The target is a carrier domain-containing protein from Candidatus Chisholmbacteria, possibly a single domain of the full protein. Its site spans short helices and the loops beside them, and the binder is an antibody Fv.

Target sequence: MNPADNQGNQLNQELKIKSILSDHLGIAVQDLTPNADLREDLNAEELEIADLLMKLEKELAIRISREDAKRIKTVGDILEYFQD

Starting antibody: VH: QVQLTESGPGLVAPSQSLSITCTVSGFSLTKYGVHWVRQPPGKGLEWLVVIWVLGTINYNSALKSRLSISKDNSKSQVFLKMNSLQTDDTAMYYCARGMRMDYWGQGTTLTVSS VL: DIELTQSPATLSVTPGDSVSLSCRASQSVVFLLHWYQQKSHESPRLLIKYTDILESGIPSRFSGSGSGTDFTLSINSVETEDFGMYFCQQSIVNPYTFGGGTKLEIK

Predicted complex (target, then binder):
């Protein structure tokens, strides 16, 4: 895989993740910055975050353990976990 | 049950302003953005504007100078205003929920005619 | 602005035929392309989101495919309730433009 293909795959995955976040939270994609805290900046409730993570698991076919889910705080945390 | 309902003036003279309201139920404006889309008679869909949960607004740039949008979360209402109406603004006006516009209102007709 | 060109403008078919409707973007929309159905005197209804994900409640005879600039809505064995207008829309960049539509009509 050449560097251009790898960069494109990462961008596509980020767009997919942000689209799912925007769909679930009603937040403009431009506000989904890596430092945005799901609870304090984006006003997500615990049930919404749990449902969001379940949707991400399903759509991306990537499992997240309950222990790792507890460590998710920001949009950047989601991007880092689900892009790999 | 998710529902969106548009209400507006029906008939307006040229150069006046449009004010239309989208009233929503079955979901909260604190959880979903709302779009406005119009459709001239016998024509396609034209995206106008969205207001997102935290208040960010994205406008159709061609119409930005004439559009304003706001919302009242406690009343479950989104408000669209369009200034300087012309006859080619005659259309059905819809509001729709969310990034993917998964629910639409029935629309309200605006006729701009002298 | 991203222009979405739908073709053909009109498609005349007999129930039971299988059809494909094209949507071409003037620049890449990656996979952020959605399809709506609008029957006469009705509001649009979301059919397919993100290129190929079927919206809940939509019959499995509908499917989507494509990437980048070229996208297709396919209907296997058209039924009488499927006649109407079909629109594509992109959500990658503002303004979130619609295509011009394809009319699916009975032959």
């Amino acid at each position: 895989m050449n560097p251009a293909d790898n960069q494109g795959n990462q961008l596509n995955q980020e767009l997919k993740i942000k689209s799912i976040l925007s769909d679930h939270l009603g937040i403009a994609v431009q506000d989904l910055t890596p430092n945005a805290d799901l609870r304090e900046d984006l006003n997500a409730e615990e049930l919404e975050i749990a449902d969001l993570l379940m949707k991400l698991e399903k759509e991306l076919a990537i499992r997240i353990s309950r222990e790792d889910a507890k460590r998710i705080k920001t949009v950047g945390d989601i991007l880092e976990y689900f892009q790999d | 049950q998710v529902q969106l309902t548009e209400s507006g003036p029906g008939l307006v003279a040229p150069s006046q302003s449009l004010s239309i309201t989208c009233t929503v139920s079955g979901f909260s404006l604190t959880k979903y953005g709302v779009h406005w889309v119009r459709q001239p008679p016998g024509k396609g869909l034209e995206w106008l504007v969205v207001i997102w949960v935290l208040g960010t607004i994205n406008y159709n740039s061609a119409l930005k100078s004439r559009l304003s949008i706001s919302k009242d979360n406690s009343k479950s209402q989104v408000f669209l205003k369009m200034n300087s109406l012309q006859t080619d603004d005659t259309a059905m006006y819809y509001c729709a929920r969310g990034m993917r516009m998964d629910y639409w209102g029935q629309g309200t007709t605006l006729t701009v005619s002298s | 602005d991203i222009e979405l060109t739908q073709s053909p403008a009109t498609l005349s078919v007999t129930p039971g035929d299988s059809v494909s409707l094209s949507c071409r973007a003037s620049q890449s929309v990656v996979f952020l392309l959605h399809w709506y159905q609008q029957k006469s005197h009705e509001s649009p209804r979301l059919l397919i989101k993100y290129t190929d994900i079927l919206e809940s409640g939509i019959p499995s005879r509908f499917s989507g495919s494509g990437s980048g600039t070229d996208f297709t809505l396919s209907i296997n064995s058209v039924e009488t309730e499927d006649f109407g207008m079909y629109f594509c829309q992109q959500s990658i960049v503002n303004p979130y433009t619609f295509g011009g539509g394809t009319k699916l009509e009975i032959k």

Residues marked HC (heavy chain) or LC (light chain) are the antibody's, numbered sequentially along each chain; unmarked residues are the target's. Initially, the HC meets the Gly26–Ala28 loop and nearby residues, the LC lies against the helix from Asn12 to Ser19, and both reach Asp23.

Nothing here is measured: every structure and effect is a prediction. Each mutant is built on, and compared with, the best design so far, called the template.

## Mutant 1

With HC Val53 to Asn, the antibody is predicted to bind much more weakly. In CDR-H2, the valine rests against Gly26 and Ile27 and forms a backbone hydrogen bond with Gly26. The mutant cannot be placed reliably, suggesting that a polar amide suits this nonpolar spot poorly.

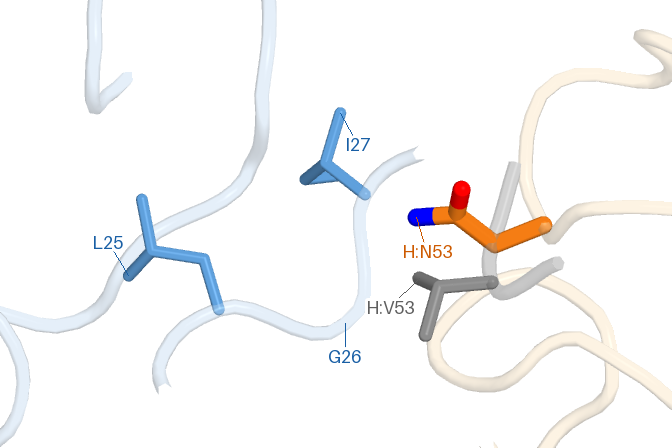
HC Val53 to Asn beside Leu25, Gly26 and Ile27, with the old side chain gray, the new one orange and target residues blue. Throughout, dashed lines are the polar contacts of just the one model drawn; some don't hold up in repeat predictions, and the text doesn't count them.

## Mutant 2

HC Tyr32 to Asn plus HC Thr56 to Asn sharply decreases predicted affinity. The tyrosine only grazes Asp23 and Gly26, whereas the threonine lies against Ala28 and Gln30 and hydrogen bonds to Asp31. Disturbing the threonine is a plausible cause, but no dependable bound structure emerges, and either mutation could be responsible.

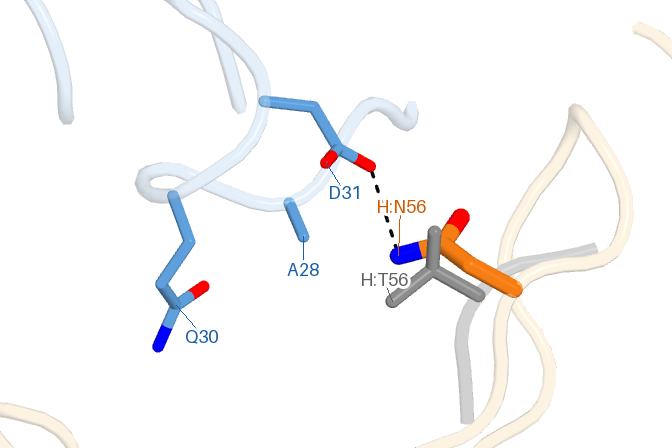
HC Thr56 to Asn near Ala28, Gln30 and Asp31.

## Mutant 3

LC Val93 to Glu is predicted to be beneficial. Neither side chain at this CDR-L3 position steadily touches the target, so contacts do not explain the gain. This mutant becomes the template.

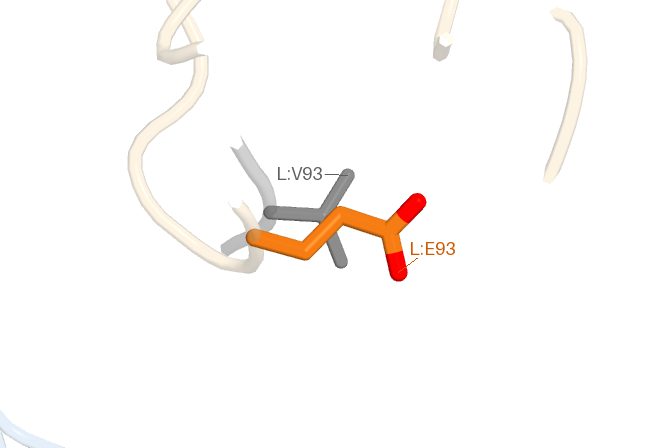
LC Val93 to Glu, with no target residue close enough to draw.

## Mutant 4

Combining HC Met99 to Ala with HC Arg100 to Thr increases predicted affinity. In CDR-H3, the arginine's salt bridge to Asp23 disappears, and the threonine only brushes that residue. The alanine, however, settles against Asp23, which the methionine hardly reached. Smaller side chains may let the loop sit closer, though neither mutation can be credited alone. Both join the template.

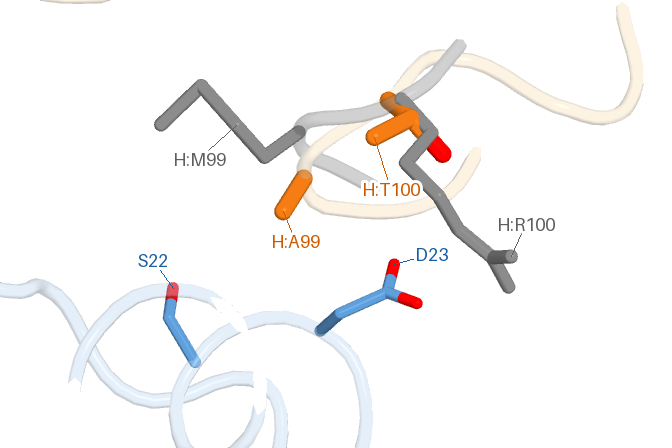
HC Met99 to Ala and HC Arg100 to Thr near Ser22 and Asp23.

## Mutant 5

HC Thr56 to Ile together with LC Ile53 to Lys is predicted to be very harmful. Isoleucine keeps threonine's branched shape but lacks a hydroxyl for bonding to Asp31, while LC Ile53 has no steady contact to lose. The mutant's placement is uncertain, and the lysine may also contribute.

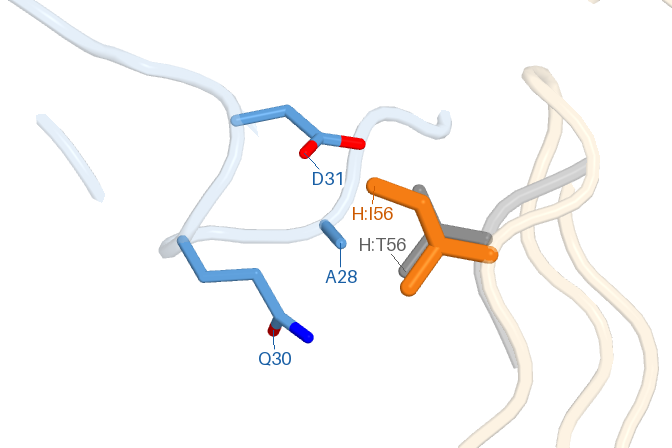
HC Thr56 to Ile, laid onto the earlier design's pose, near Ala28, Gln30 and Asp31.

## Mutant 6

A mutant carrying HC Lys31 to Val and LC Tyr50 to Phe is predicted to bind far more weakly. The lysine's salt bridge with Glu48 is lost, and the valine makes only a backbone hydrogen bond with Gly26. The phenylalanine still meets Ser19 and adds Asp23. Elsewhere, HC Trp52 reaches Gly26 and HC Thr100 hydrogen bonds to Asp23. The missing charge pair may outweigh these gains, but its effect is not isolated.

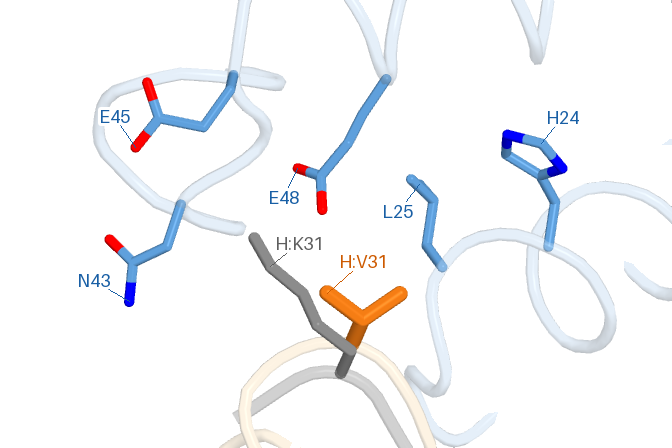
HC Lys31 to Val near His24, Leu25, Asn43, Glu45 and Glu48.

## Mutant 7

Predicted affinity decreases steeply with HC Leu54 to Arg and LC Ser91 to Glu. The leucine nestles against Ile27 and Leu42; arginine keeps Ile27, loses Leu42 and hydrogen bonds to the Asp41 backbone. LC position 91 makes no steady contact before or after, so suspicion falls on placing a charge in the hydrophobic patch.

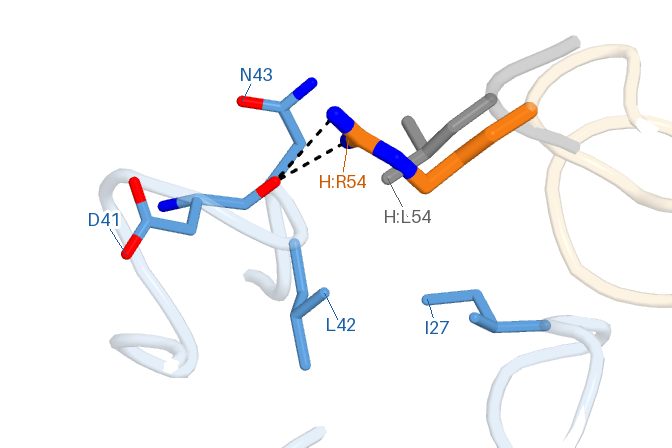
HC Leu54 to Arg near Ile27, Asp41, Leu42 and Asn43.

## Mutant 8

HC Leu54 to Gln is predicted to be strongly deleterious. Like arginine, glutamine retains Ile27 and trades Leu42 for a hydrogen bond to the Asp41 backbone. Since it is uncharged, polarity itself appears to be unwelcome here.

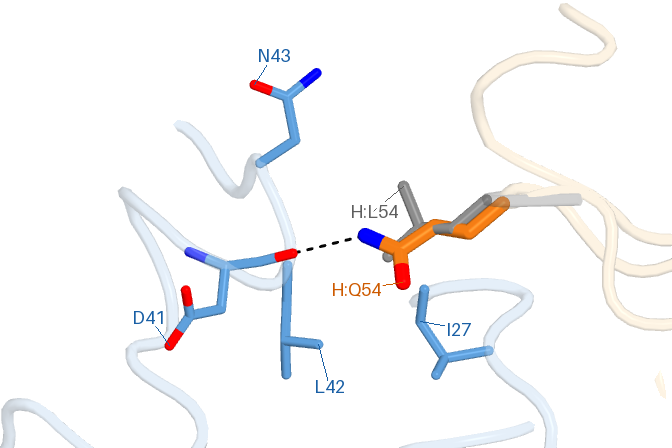
HC Leu54 to Gln near Ile27, Asp41, Leu42 and Asn43.

## Mutant 9

LC Ile53 to Tyr leaves predicted affinity about the same. The larger ring extends from CDR-L2 to skim Lys55 and Glu59, probably too lightly to matter. The template is unchanged.

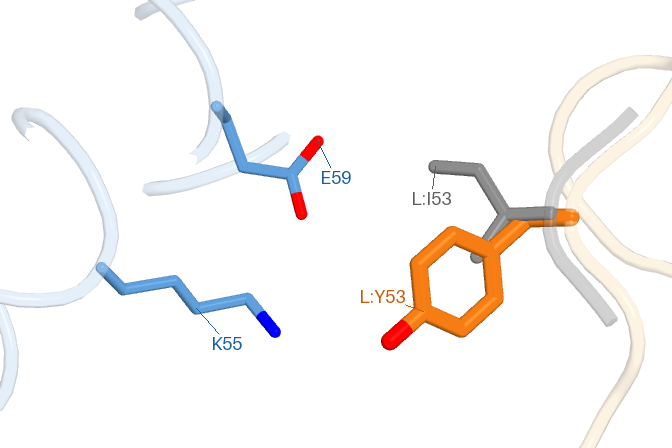
LC Ile53 to Tyr near Lys55 and Glu59.

## Mutant 10

On its own, HC Leu54 to Arg is predicted to be very harmful. Here arginine touches Ile27, Asp41 and Leu42 and again bonds to the Asp41 backbone. Merely reaching Leu42 is therefore insufficient; the patch seems to need a nonpolar partner, perhaps because polar groups are costly to remove from water.

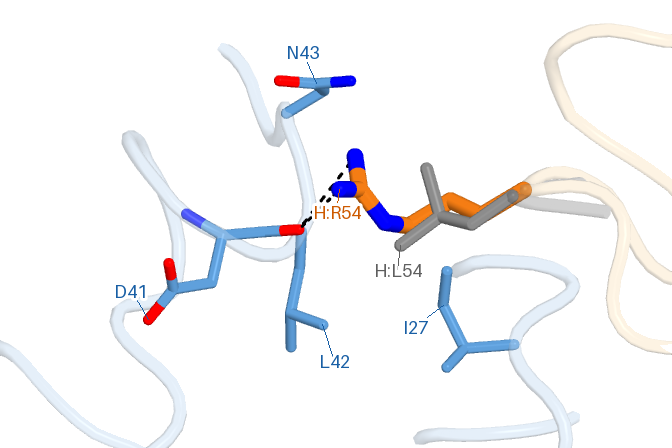
HC Leu54 to Arg near Ile27, Asp41, Leu42 and Asn43.

## Mutant 11

Pairing HC Leu54 to Arg with LC Asn94 to Thr greatly decreases predicted affinity. LC Asn94 has no lasting target contact, and the mutant finds no convincing bound arrangement. Mutant 10 suggests that the arginine is enough to account for this.

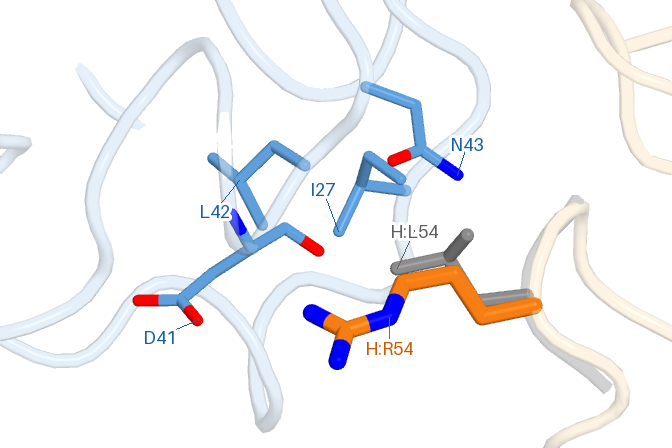
HC Leu54 to Arg, laid onto the earlier design's pose, near Ile27, Asp41, Leu42 and Asn43.

## Mutant 12

With HC Lys31 to Asn and HC Leu54 to Gly, the antibody is predicted to bind much more weakly. Asparagine has no charge to offer Glu48, and glycine has no side chain to cover Ile27 and Leu42. The complex cannot be modelled reliably, and the two effects cannot be separated.

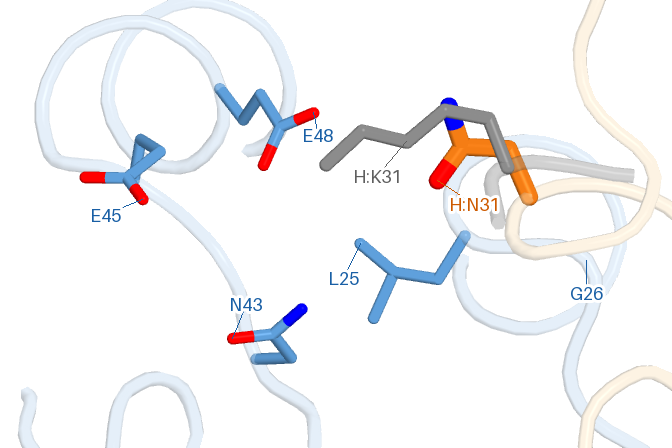
HC Lys31 to Asn near Leu25, Gly26, Asn43, Glu45 and Glu48.

## Mutant 13

LC Val29 to Gly with LC Ser91 to Glu is predicted to be neutral. Neither original residue steadily contacts the target; now the glycine grazes Asn12 and the glutamate hydrogen bonds to Ser19. HC Lys31 and HC Trp52 gain contact with Gly26, and HC Ala99 with Ser22, but HC Leu54 leaves Leu42 and LC Val30 leaves Leu15. Gains and losses may cancel, and the template stays.

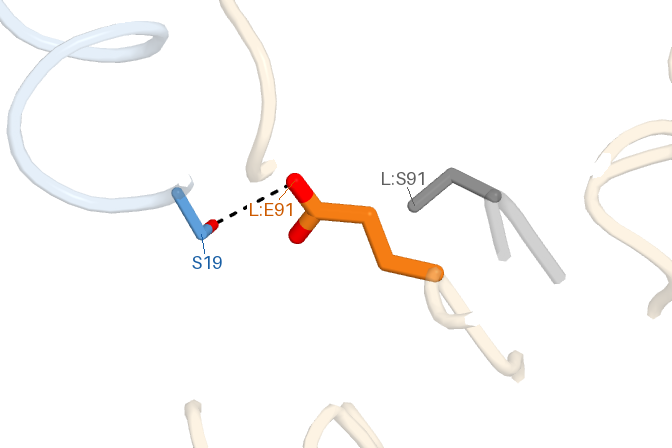
LC Ser91 to Glu near Ser19.

## Mutant 14

LC Phe31 to Leu brings a large decrease in predicted affinity. The CDR-L1 ring covers Leu15 and Lys16, whereas leucine reaches only Lys16. Both side chains are hydrophobic, so the ring's breadth probably matters.

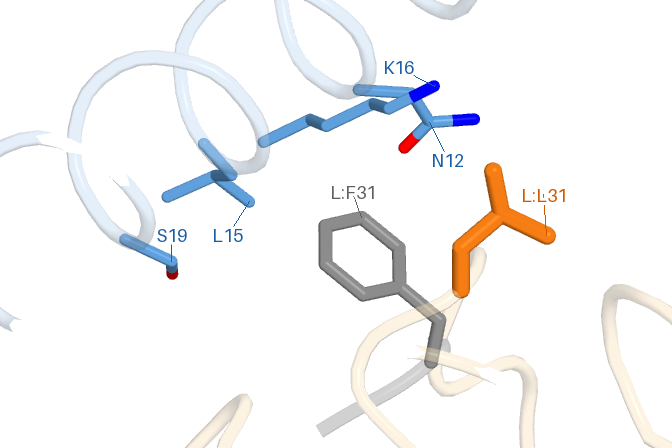
LC Phe31 to Leu near Asn12, Leu15, Lys16 and Ser19.

## Mutant 15

HC Val53 to Gln alongside LC Ile53 to Tyr is predicted to be highly deleterious. No trustworthy pose remains. The tyrosine alone is predicted to be harmless, which points to the glutamine, another polar amide replacing the compact valine against Gly26 and Ile27.

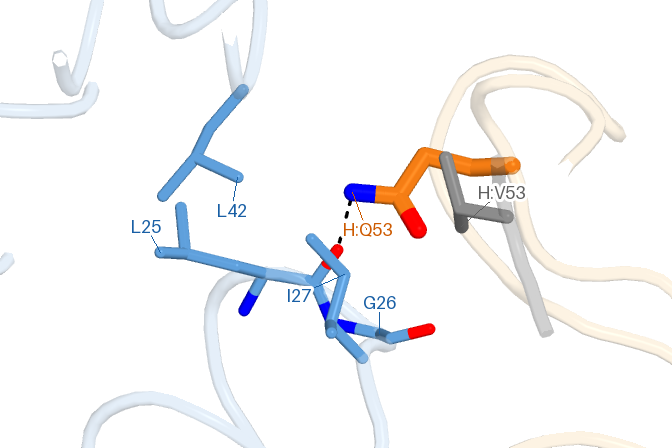
HC Val53 to Gln near Leu25, Gly26, Ile27 and Leu42.

## Mutant 16

Predicted affinity decreases markedly with HC Thr100 to Pro and LC Tyr50 to Phe. Proline, like threonine, only brushes Asp23, while phenylalanine keeps Ser19 and adds Asp23. LC Val30 gains Asn12, but LC Lys49 comes near the like-charged Lys55. That repulsion, a stiffened CDR-H3 or the missing tyrosine hydroxyl could contribute; the contacts do not settle it.

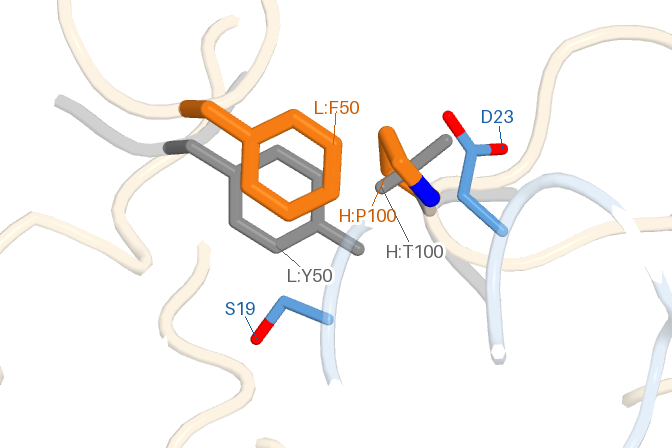
LC Tyr50 to Phe and HC Thr100 to Pro near Ser19 and Asp23.

## What the target wants

The best design is mutant 4, carrying LC Val93 to Glu, HC Met99 to Ala and HC Arg100 to Thr. It has a confidently modelled interface and is predicted to bind much more tightly than the starting antibody.

Final antibody: VH: QVQLTESGPGLVAPSQSLSITCTVSGFSLTKYGVHWVRQPPGKGLEWLVVIWVLGTINYNSALKSRLSISKDNSKSQVFLKMNSLQTDDTAMYYCARGATMDYWGQGTTLTVSS VL: DIELTQSPATLSVTPGDSVSLSCRASQSVVFLLHWYQQKSHESPRLLIKYTDILESGIPSRFSGSGSGTDFTLSINSVETEDFGMYFCQQSIENPYTFGGGTKLEIK

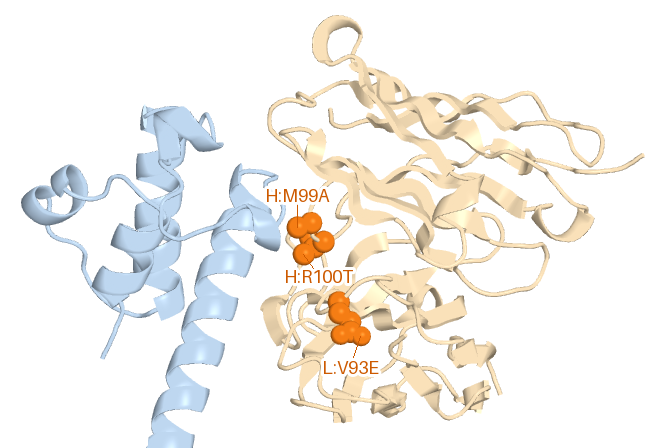
The final complex, with the target pale blue, the binder pale orange and side chains differing from the start as orange spheres.

The predictions most clearly favor nonpolar side chains on the target's hydrophobic spots: compact HC Val53 against Gly26 and Ile27, HC Leu54 against Ile27 and Leu42, and aromatic LC Phe31 over Leu15 and Lys16. HC Trp52, LC Val30 and LC Leu32 add packing but are untested.

On evidence from paired mutations only, they favor a positive charge at HC 31 facing Glu48, threonine at HC 56 for Asp31, tyrosine at LC 50 beside Ser19, and small alanine and threonine at HC 99 and 100 near Asp23, where a salt bridge appears dispensable. Glutamate at LC 93 is favored without any steady contact.

They argue against polar side chains at HC 53 and 54, even where a new hydrogen bond forms, against shrinking LC Phe31 and, less certainly, against proline at HC 100.